A lysine on a loop of the target, a transcriptional regulator from Acinetobacter, lies among framework and CDR3 side chains of the starting binder, a 123-residue nanobody. Nearby, the target's helices present hydrophobic surface to CDR2 and CDR3. Every structure and binding outcome described here comes from computation rather than experiment.

Target sequence: MQSLKTGEQVKQDFIACGDTIHAWSVRNGFDPSEVYRVINGYNKATKGKGFLIAVALGMKAKPAHNAKNSTIYPNFA

Starting nanobody: QVQLVESGGGLVQAGGSLRLSCAASGSISSINERGWYRQAPGKERELVAAITSIGSTNYADSVKGRFTISRDNAKNTVYLQMNSLKPEDTAVYYCNFLKIRGGIYGGEAYDYWGKGTPVTVSS

Predicted starting complex, target first:
């Protein structure tokens, strides 16, 4: 399958695109401290908001099927 | 509502190339991930390629070095350049946009899917 990003790779991606973890977190409606915990491995990001953070950063894959059977919260569609 | 429309699929000989495009109709912002998935008959839908808002890319091992995902944020589009196509690449290809946002009640994810564009690679 494909490889997912490690926390270190995510940090390098932020540097490469000139964005910061703090600014990205605020822009996406996340608490920066929680985002740092996900990136640094202190939050395993297996469910809830941590999982969504990890998916948004490329650290975890979302399911390939529709959201009806997903651990991602339902959308409005 | 947002609708995703794929284009660029079709019939191609092995070794050939196709370029898939996906455009969002309607107003969307803050897309966290754009991707291409494919489903062959009798198989589960699988990730082919994805690109995040910070430029991180992921590819299925079976397509690395042959396929390239790219995006145009100004046009809300995503592209898949498919080179050196093989018969095993035959599938319906689906575009996906993922919007994730946090909030006081946790987080929300919005999944937008296209209807798919068939790709057939003949020998």
């Amino acid at each position: 399958m494909q490889s997912l990003k490690t926390g270190e790779q995510v940090k390098q991606d932020f540097i490469a695109c000139g964005d910061t973890i703090h600014a990205w977190s605020v822009r996406n409606g996340f608490d920066p401290s929680e985002v740092y915990r996900v990136i640094n491995g202190y939050n395993k990001a297996t469910k809830g908001k941590g999982f969504l953070i990890a998916v948004a950063l490329g650290m975890k894959a979302k399911p390939a099927h529709n959201a009806k059977n997903s651990t991602i919260y339902p959308n409005f569609a | 509502q947002v609708q995703l429309v794929e284009s660029g699929g079709g019939l191609v000989q092995a070794g050939g190339s196709l370029r898939l495009s996906c455009a969002a109709s309607g107003s969307i912002s803050s897309i966290n991930e754009r991707g291409w998935y494919r489903q062959a008959p009798g198989k589960e839908r699988e990730l082919v390629a994805a690109i995040t808002s910070i430029g991180s890319t992921n590819y299925a091992d079976s397509v690395k070095g042959r396929f390239t995902i790219s995006r145009d944020n100004a046009k809300n589009t995503v592209y898949l350049q498919m080179n050196s196509l093989k018969p095993e690449d035959t599938a319906v290809y689906y575009c996906n946009f993922l919007k994730i946002r946090g909030g006081i009640y946790g987080g929300e994810a919005y999944d937008y899917w296209g209807k798919g564009t068939p790709v057939t690679v003949s020998s």

Residues are numbered sequentially along each chain, not by an antibody scheme. All mutations are in the binder, and each variant derives from the parent sequence, the best design up to that point.

The first variant combines I100V, Y110R and D111Y in CDR3. Ile100 rests on the target's Phe30, Leu52, Val55 and Ala56, Tyr110 has no stable partner, and Asp111 forms a salt bridge with the target's Lys62. Compared with the parent, predicted binding is equivalent, and the parent stays. Val100 loses Val55, Arg110 grazes Thr71, and Tyr111 lies against Lys62. The binder's Glu33 takes over the salt bridge, which may compensate.

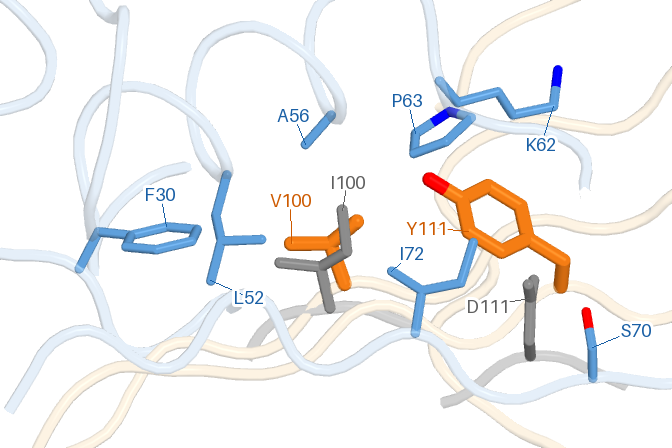
D111Y and I100V near the target's Phe30, Leu52, Ala56 and Lys62, with old side chains gray, new ones orange and target residues blue. These views use one predicted model apiece and draw its polar contacts as dashes; a bond that most other predictions lack is treated as absent in the text.

E33R, I54L and I100F alter all three CDRs. Glu33 brushes the target's Val55 and Lys62, Ile54 sits on its Asp13, Phe14 and Cys17, and Ile100 covers the patch around Leu52. The variant's modelled hold is looser, and it is discarded. No reliable pose emerges, and no single mutation can be blamed.

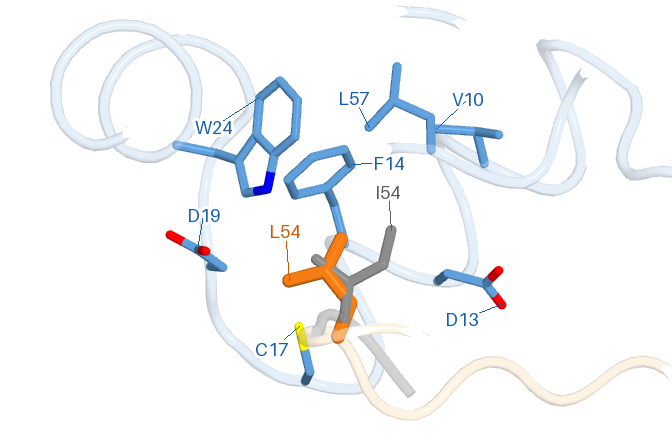
I54L, laid onto the parent's pose, near the target's Asp13, Phe14 and Cys17.

R101S shortens a CDR3 residue that only skims the target's Asn28 and Phe30. The substitution reduces predicted affinity and is dropped. The complex cannot be modelled with confidence, a result such light contacts do not explain.

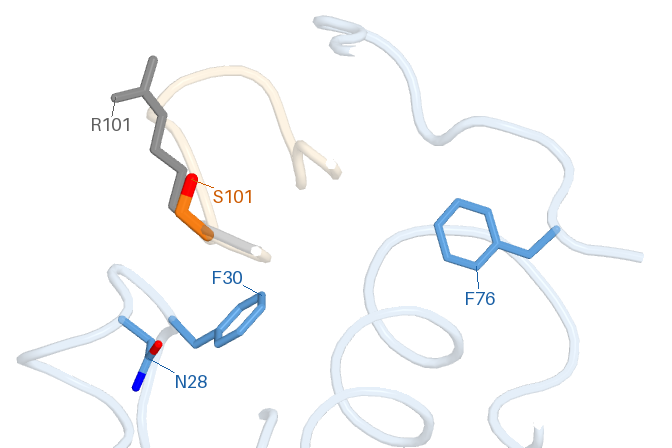
R101S beside the target's Asn28 and Phe30.

G107A adds a methyl group where CDR3 lightly touches the target's Leu52. The computed change in binding is an increase, and this variant becomes the parent. Ala107 packs against the target's Lys49, although Ile100 slips off Val55. The methyl probably fills a small space, and may also restrict a flexible loop.

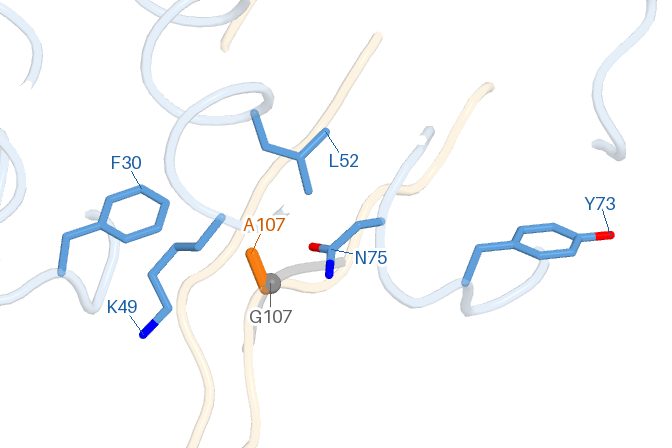
G107A among the target's Phe30, Lys49 and Leu52.

E108D shortens a CDR3 acid in marginal contact with the target's Tyr73. Predicted binding is equivalent, so Glu108 is retained. Asp108 only brushes Leu52 and Tyr73, while neighbouring Ala107 reaches the target's Phe30. Side-chain length seems to matter little at this peripheral position.

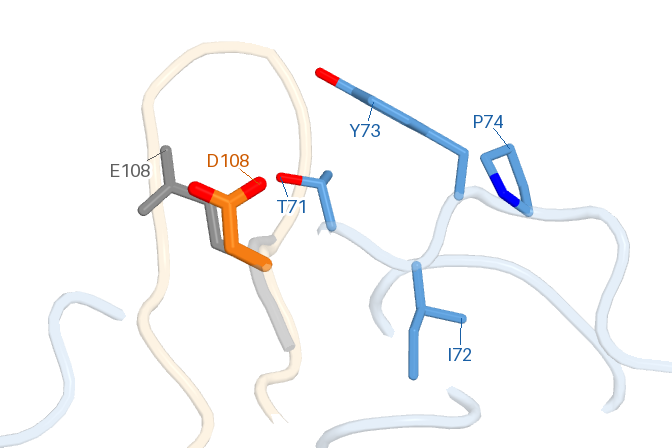
E108D near the target's Ile72 and Tyr73.

L98W enlarges a CDR3 residue that leans on the target's Lys62. Judged against the parent, the modelled hold is firmer, and the mutation is carried forward. Trp98 keeps Lys62 and extends to Leu52, Val55 and Ala56. The binder's Asn96 also hydrogen-bonds to Lys62, and Ala107 meets Phe30. The broad indole ring likely spans the gap between the lysine's aliphatic stem and the hydrophobic helix face.

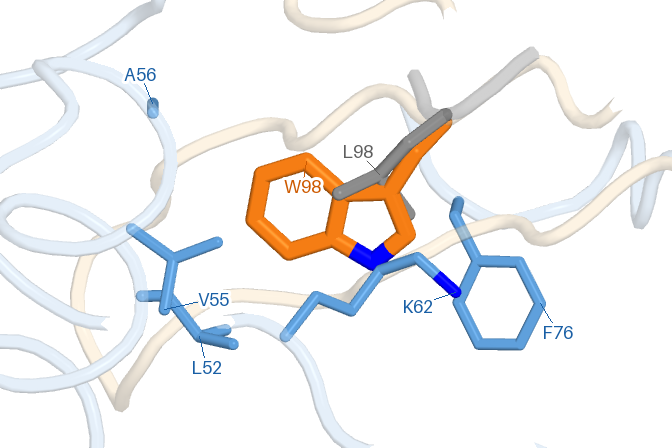
L98W with the target's Leu52, Val55, Ala56 and Lys62.

A107G removes the methyl that now contacts the target's Phe30 and Lys49. The substitution lowers expected affinity, so alanine stays. Gly107 forms a backbone hydrogen bond with the target's Tyr73, but other contacts lapse, including that of the binder's Ala109 with Leu52. The new bond apparently cannot replace the packing, in agreement with G107A.

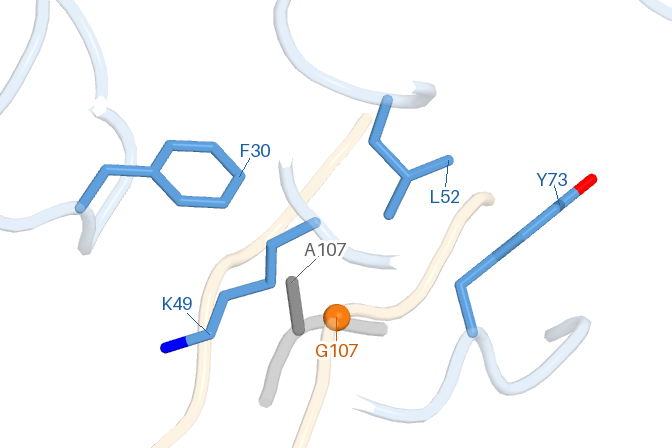
A107G near the target's Phe30, Lys49 and Tyr73.

S56E replaces a CDR2 serine that touches the target's Lys5 and hydrogen-bonds to its Asp13. The predicted change is a large decrease in binding, and the variant is rejected. No dependable pose is found. Glutamate would put a longer, negatively charged side chain beside Asp13, plausibly exchanging a hydrogen bond for repulsion.

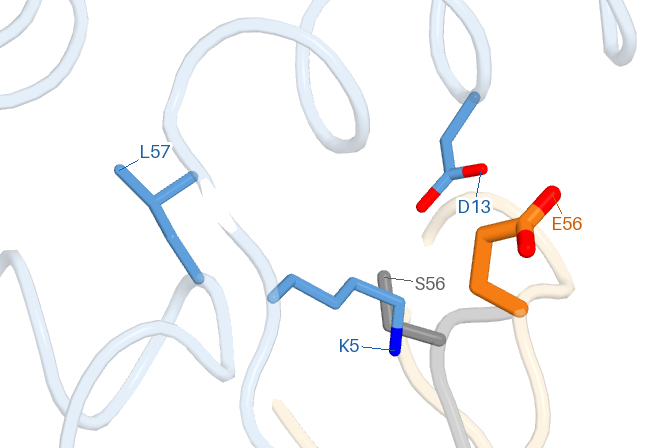
S56E beside the target's Lys5 and Asp13.

N96R, D111N and Y112K are introduced together in CDR3. Asn96 hydrogen-bonds to the target's Lys62, Asp111 pairs with its charge, and Tyr112 grazes Thr71. The combination produces much looser predicted binding and is not kept. The model gives no trustworthy pose. Removing an acid while adding two basic residues may repel Lys62, though the individual effects cannot be separated.

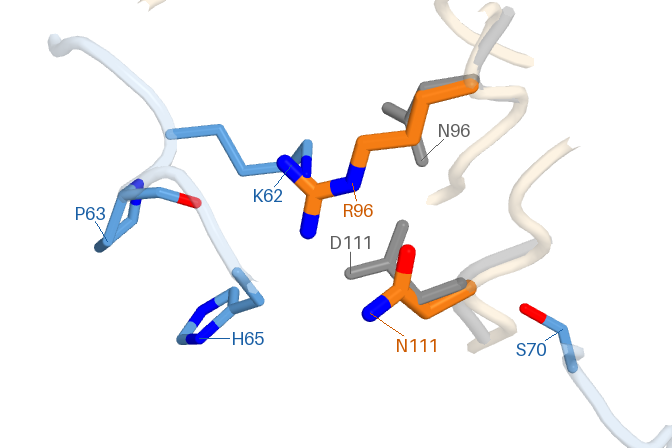
D111N and N96R, laid onto the parent's pose, near the target's Lys62 and His65.

G103A changes a CDR3 glycine whose backbone hydrogen-bonds to the target's Lys49. The modelled hold is neither firmer nor looser, and the parent stands. Ala103 preserves that bond, and the backbones of the binder's Tyr105 and Gly106 gain bonds to Asn75 and Lys49, while its Asn58 stops packing against Gln2. The methyl itself seems to find no partner.

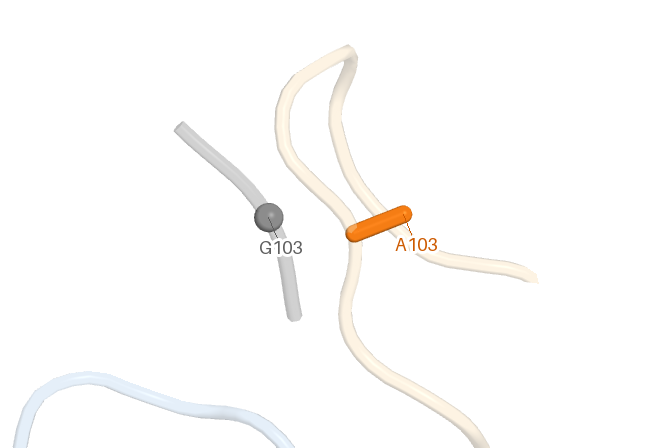
G103A, with no target residue close enough to be drawn.

I100T places a hydroxyl in the CDR3 position that covers the target's Phe30, Leu52 and Ala56. The substitution sharply reduces predicted affinity and is discarded. Thr100 retains only Leu52, and the binder's framework loses contacts with Met1 and Ala64. Because similarly sized valine was tolerated, albeit alongside other mutations, polarity is the likelier cause.

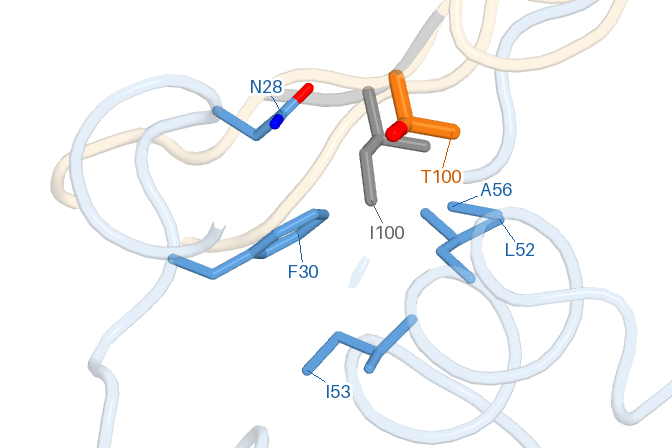
I100T facing the target's Phe30, Leu52 and Ala56.

T52F and I54G in CDR2 are combined with W98L. The binder's Thr52 skims target residues Val55 to Gly58, Ile54 covers Asp13, Phe14 and Cys17, and Trp98 bridges the Leu52 patch and Lys62. Computed binding shows a large decrease, leaving the parent in place. No credible pose results. Lost hydrophobic packing at 54 and 98, or crowding by Phe52, could each contribute.

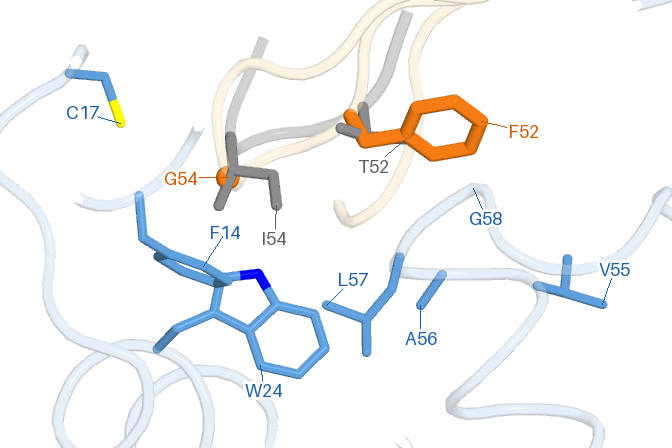
I54G and T52F near the target's Phe14, Cys17, Ala56 and Leu57.

N58F replaces a CDR2 asparagine that hydrogen-bonds to the target's Gln2 and to the backbone of Ser3. Predicted binding is equivalent to that of the parent, which is retained. Phe58 lies against the target's Gln2, Ser3, Lys5 and Gly58, so wider packing appears to offset the lost hydrogen bonds.

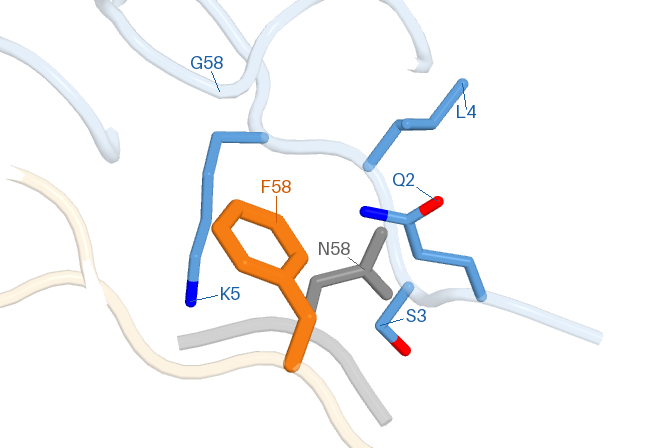
N58F with the target's Gln2, Ser3, Lys5 and Gly58.

N58S, W98L and I100F alter the asparagine bonded to the target's N-terminal segment and both large CDR3 residues on the Leu52 patch. The modelled hold is far looser, and the variant is set aside. Its placement on the target is unresolved. W98L undoes a predicted gain, and Phe100 may be too bulky, but phenylalanine is never tested there alone.

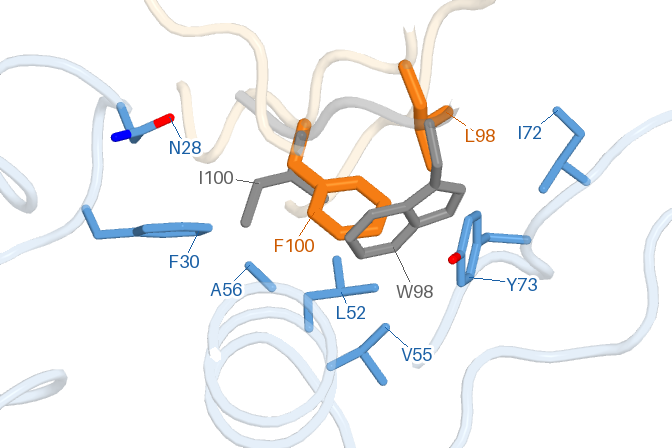
I100F and W98L near the target's Phe30, Leu52, Val55 and Ala56.

E33R in CDR1 accompanies S53D and Y59D in CDR2. Glu33 lightly touches the target's Val55 and Lys62, Ser53 hydrogen-bonds to Trp24, and Tyr59 brushes Met1 and Gln2. Together the substitutions greatly enhance predicted affinity, and all three enter the parent sequence. Arg33 packs against Lys62 despite their like charges, Asp53 keeps the bond to Trp24, and the Asp59 backbone hydrogen-bonds to Ser3. The binder's Asn58 also bonds to the backbone of the target's Gly58. Closer pairing with the N-terminal segment may explain the gain, but no mutation can be credited individually.

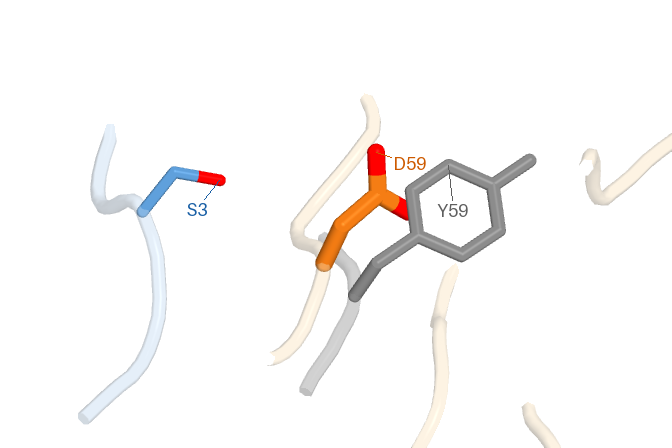
Y59D beside the target's Ser3.

I54L, now on its own, moves the branch point of the CDR2 side chain lying on the target's Asp13, Phe14 and Cys17. The predicted change in binding is a decrease, so isoleucine remains. Leu54 touches the same residues, but the binder's Ser56 loses its packing with Lys5 and Asn58 its bond to Gly58. Leucine's different shape probably shifts the rest of the loop.

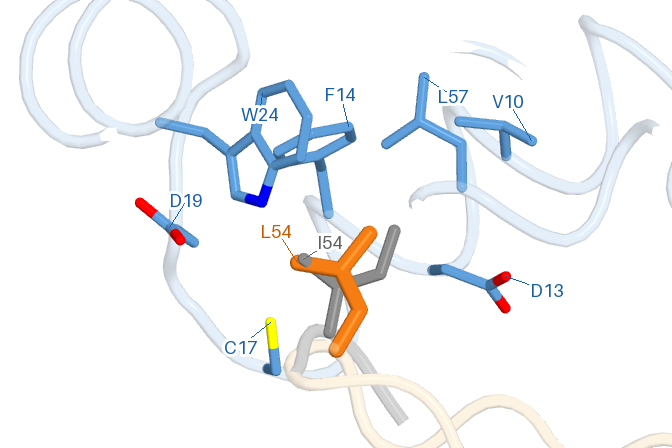
I54L against the target's Asp13, Phe14 and Cys17.

The best design overall carries E33R, S53D, Y59D, L98W and G107A. It has a confidently modelled interface and is predicted to bind far better than the starting nanobody.

Final nanobody: QVQLVESGGGLVQAGGSLRLSCAASGSISSINRRGWYRQAPGKERELVAAITDIGSTNDADSVKGRFTISRDNAKNTVYLQMNSLKPEDTAVYYCNFWKIRGGIYGAEAYDYWGKGTPVTVSS

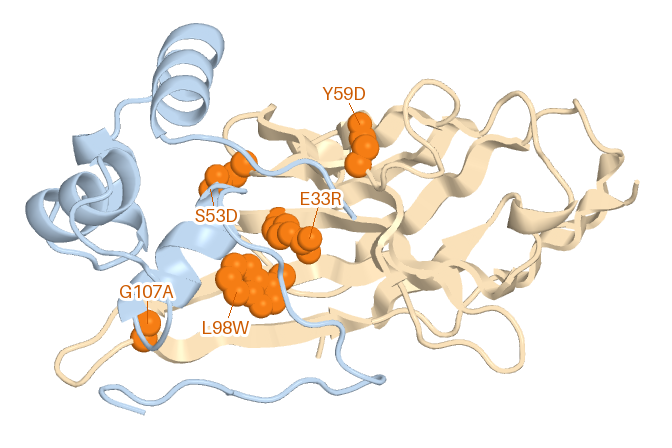
The whole final complex, with the target pale blue, the binder pale orange and side chains that differ from the start as orange spheres.

The predictions favor a binder that covers the target's Phe30, Leu52, Val55 and Ala56 with hydrophobic CDR3 side chains: tryptophan at 98, an aliphatic residue such as isoleucine at 100, and alanine rather than glycine at 107. In CDR2 they favor isoleucine at 54 against Phe14 and Cys17, and serine at 56 to hydrogen-bond with Asp13. Arg33, Asp53 and Asp59 are favored as a set, contacting the target's Lys62, Trp24 and Ser3 respectively, while the binder's Asp111 supplies a counter-charge for Lys62. Positions 58, 103 and 108 tolerate the replacements tried. The changes to avoid are threonine at 100, glutamate at 56, leucine at 54, serine in place of Arg101 and, less certainly, a cluster of added positive charge at the base of CDR3.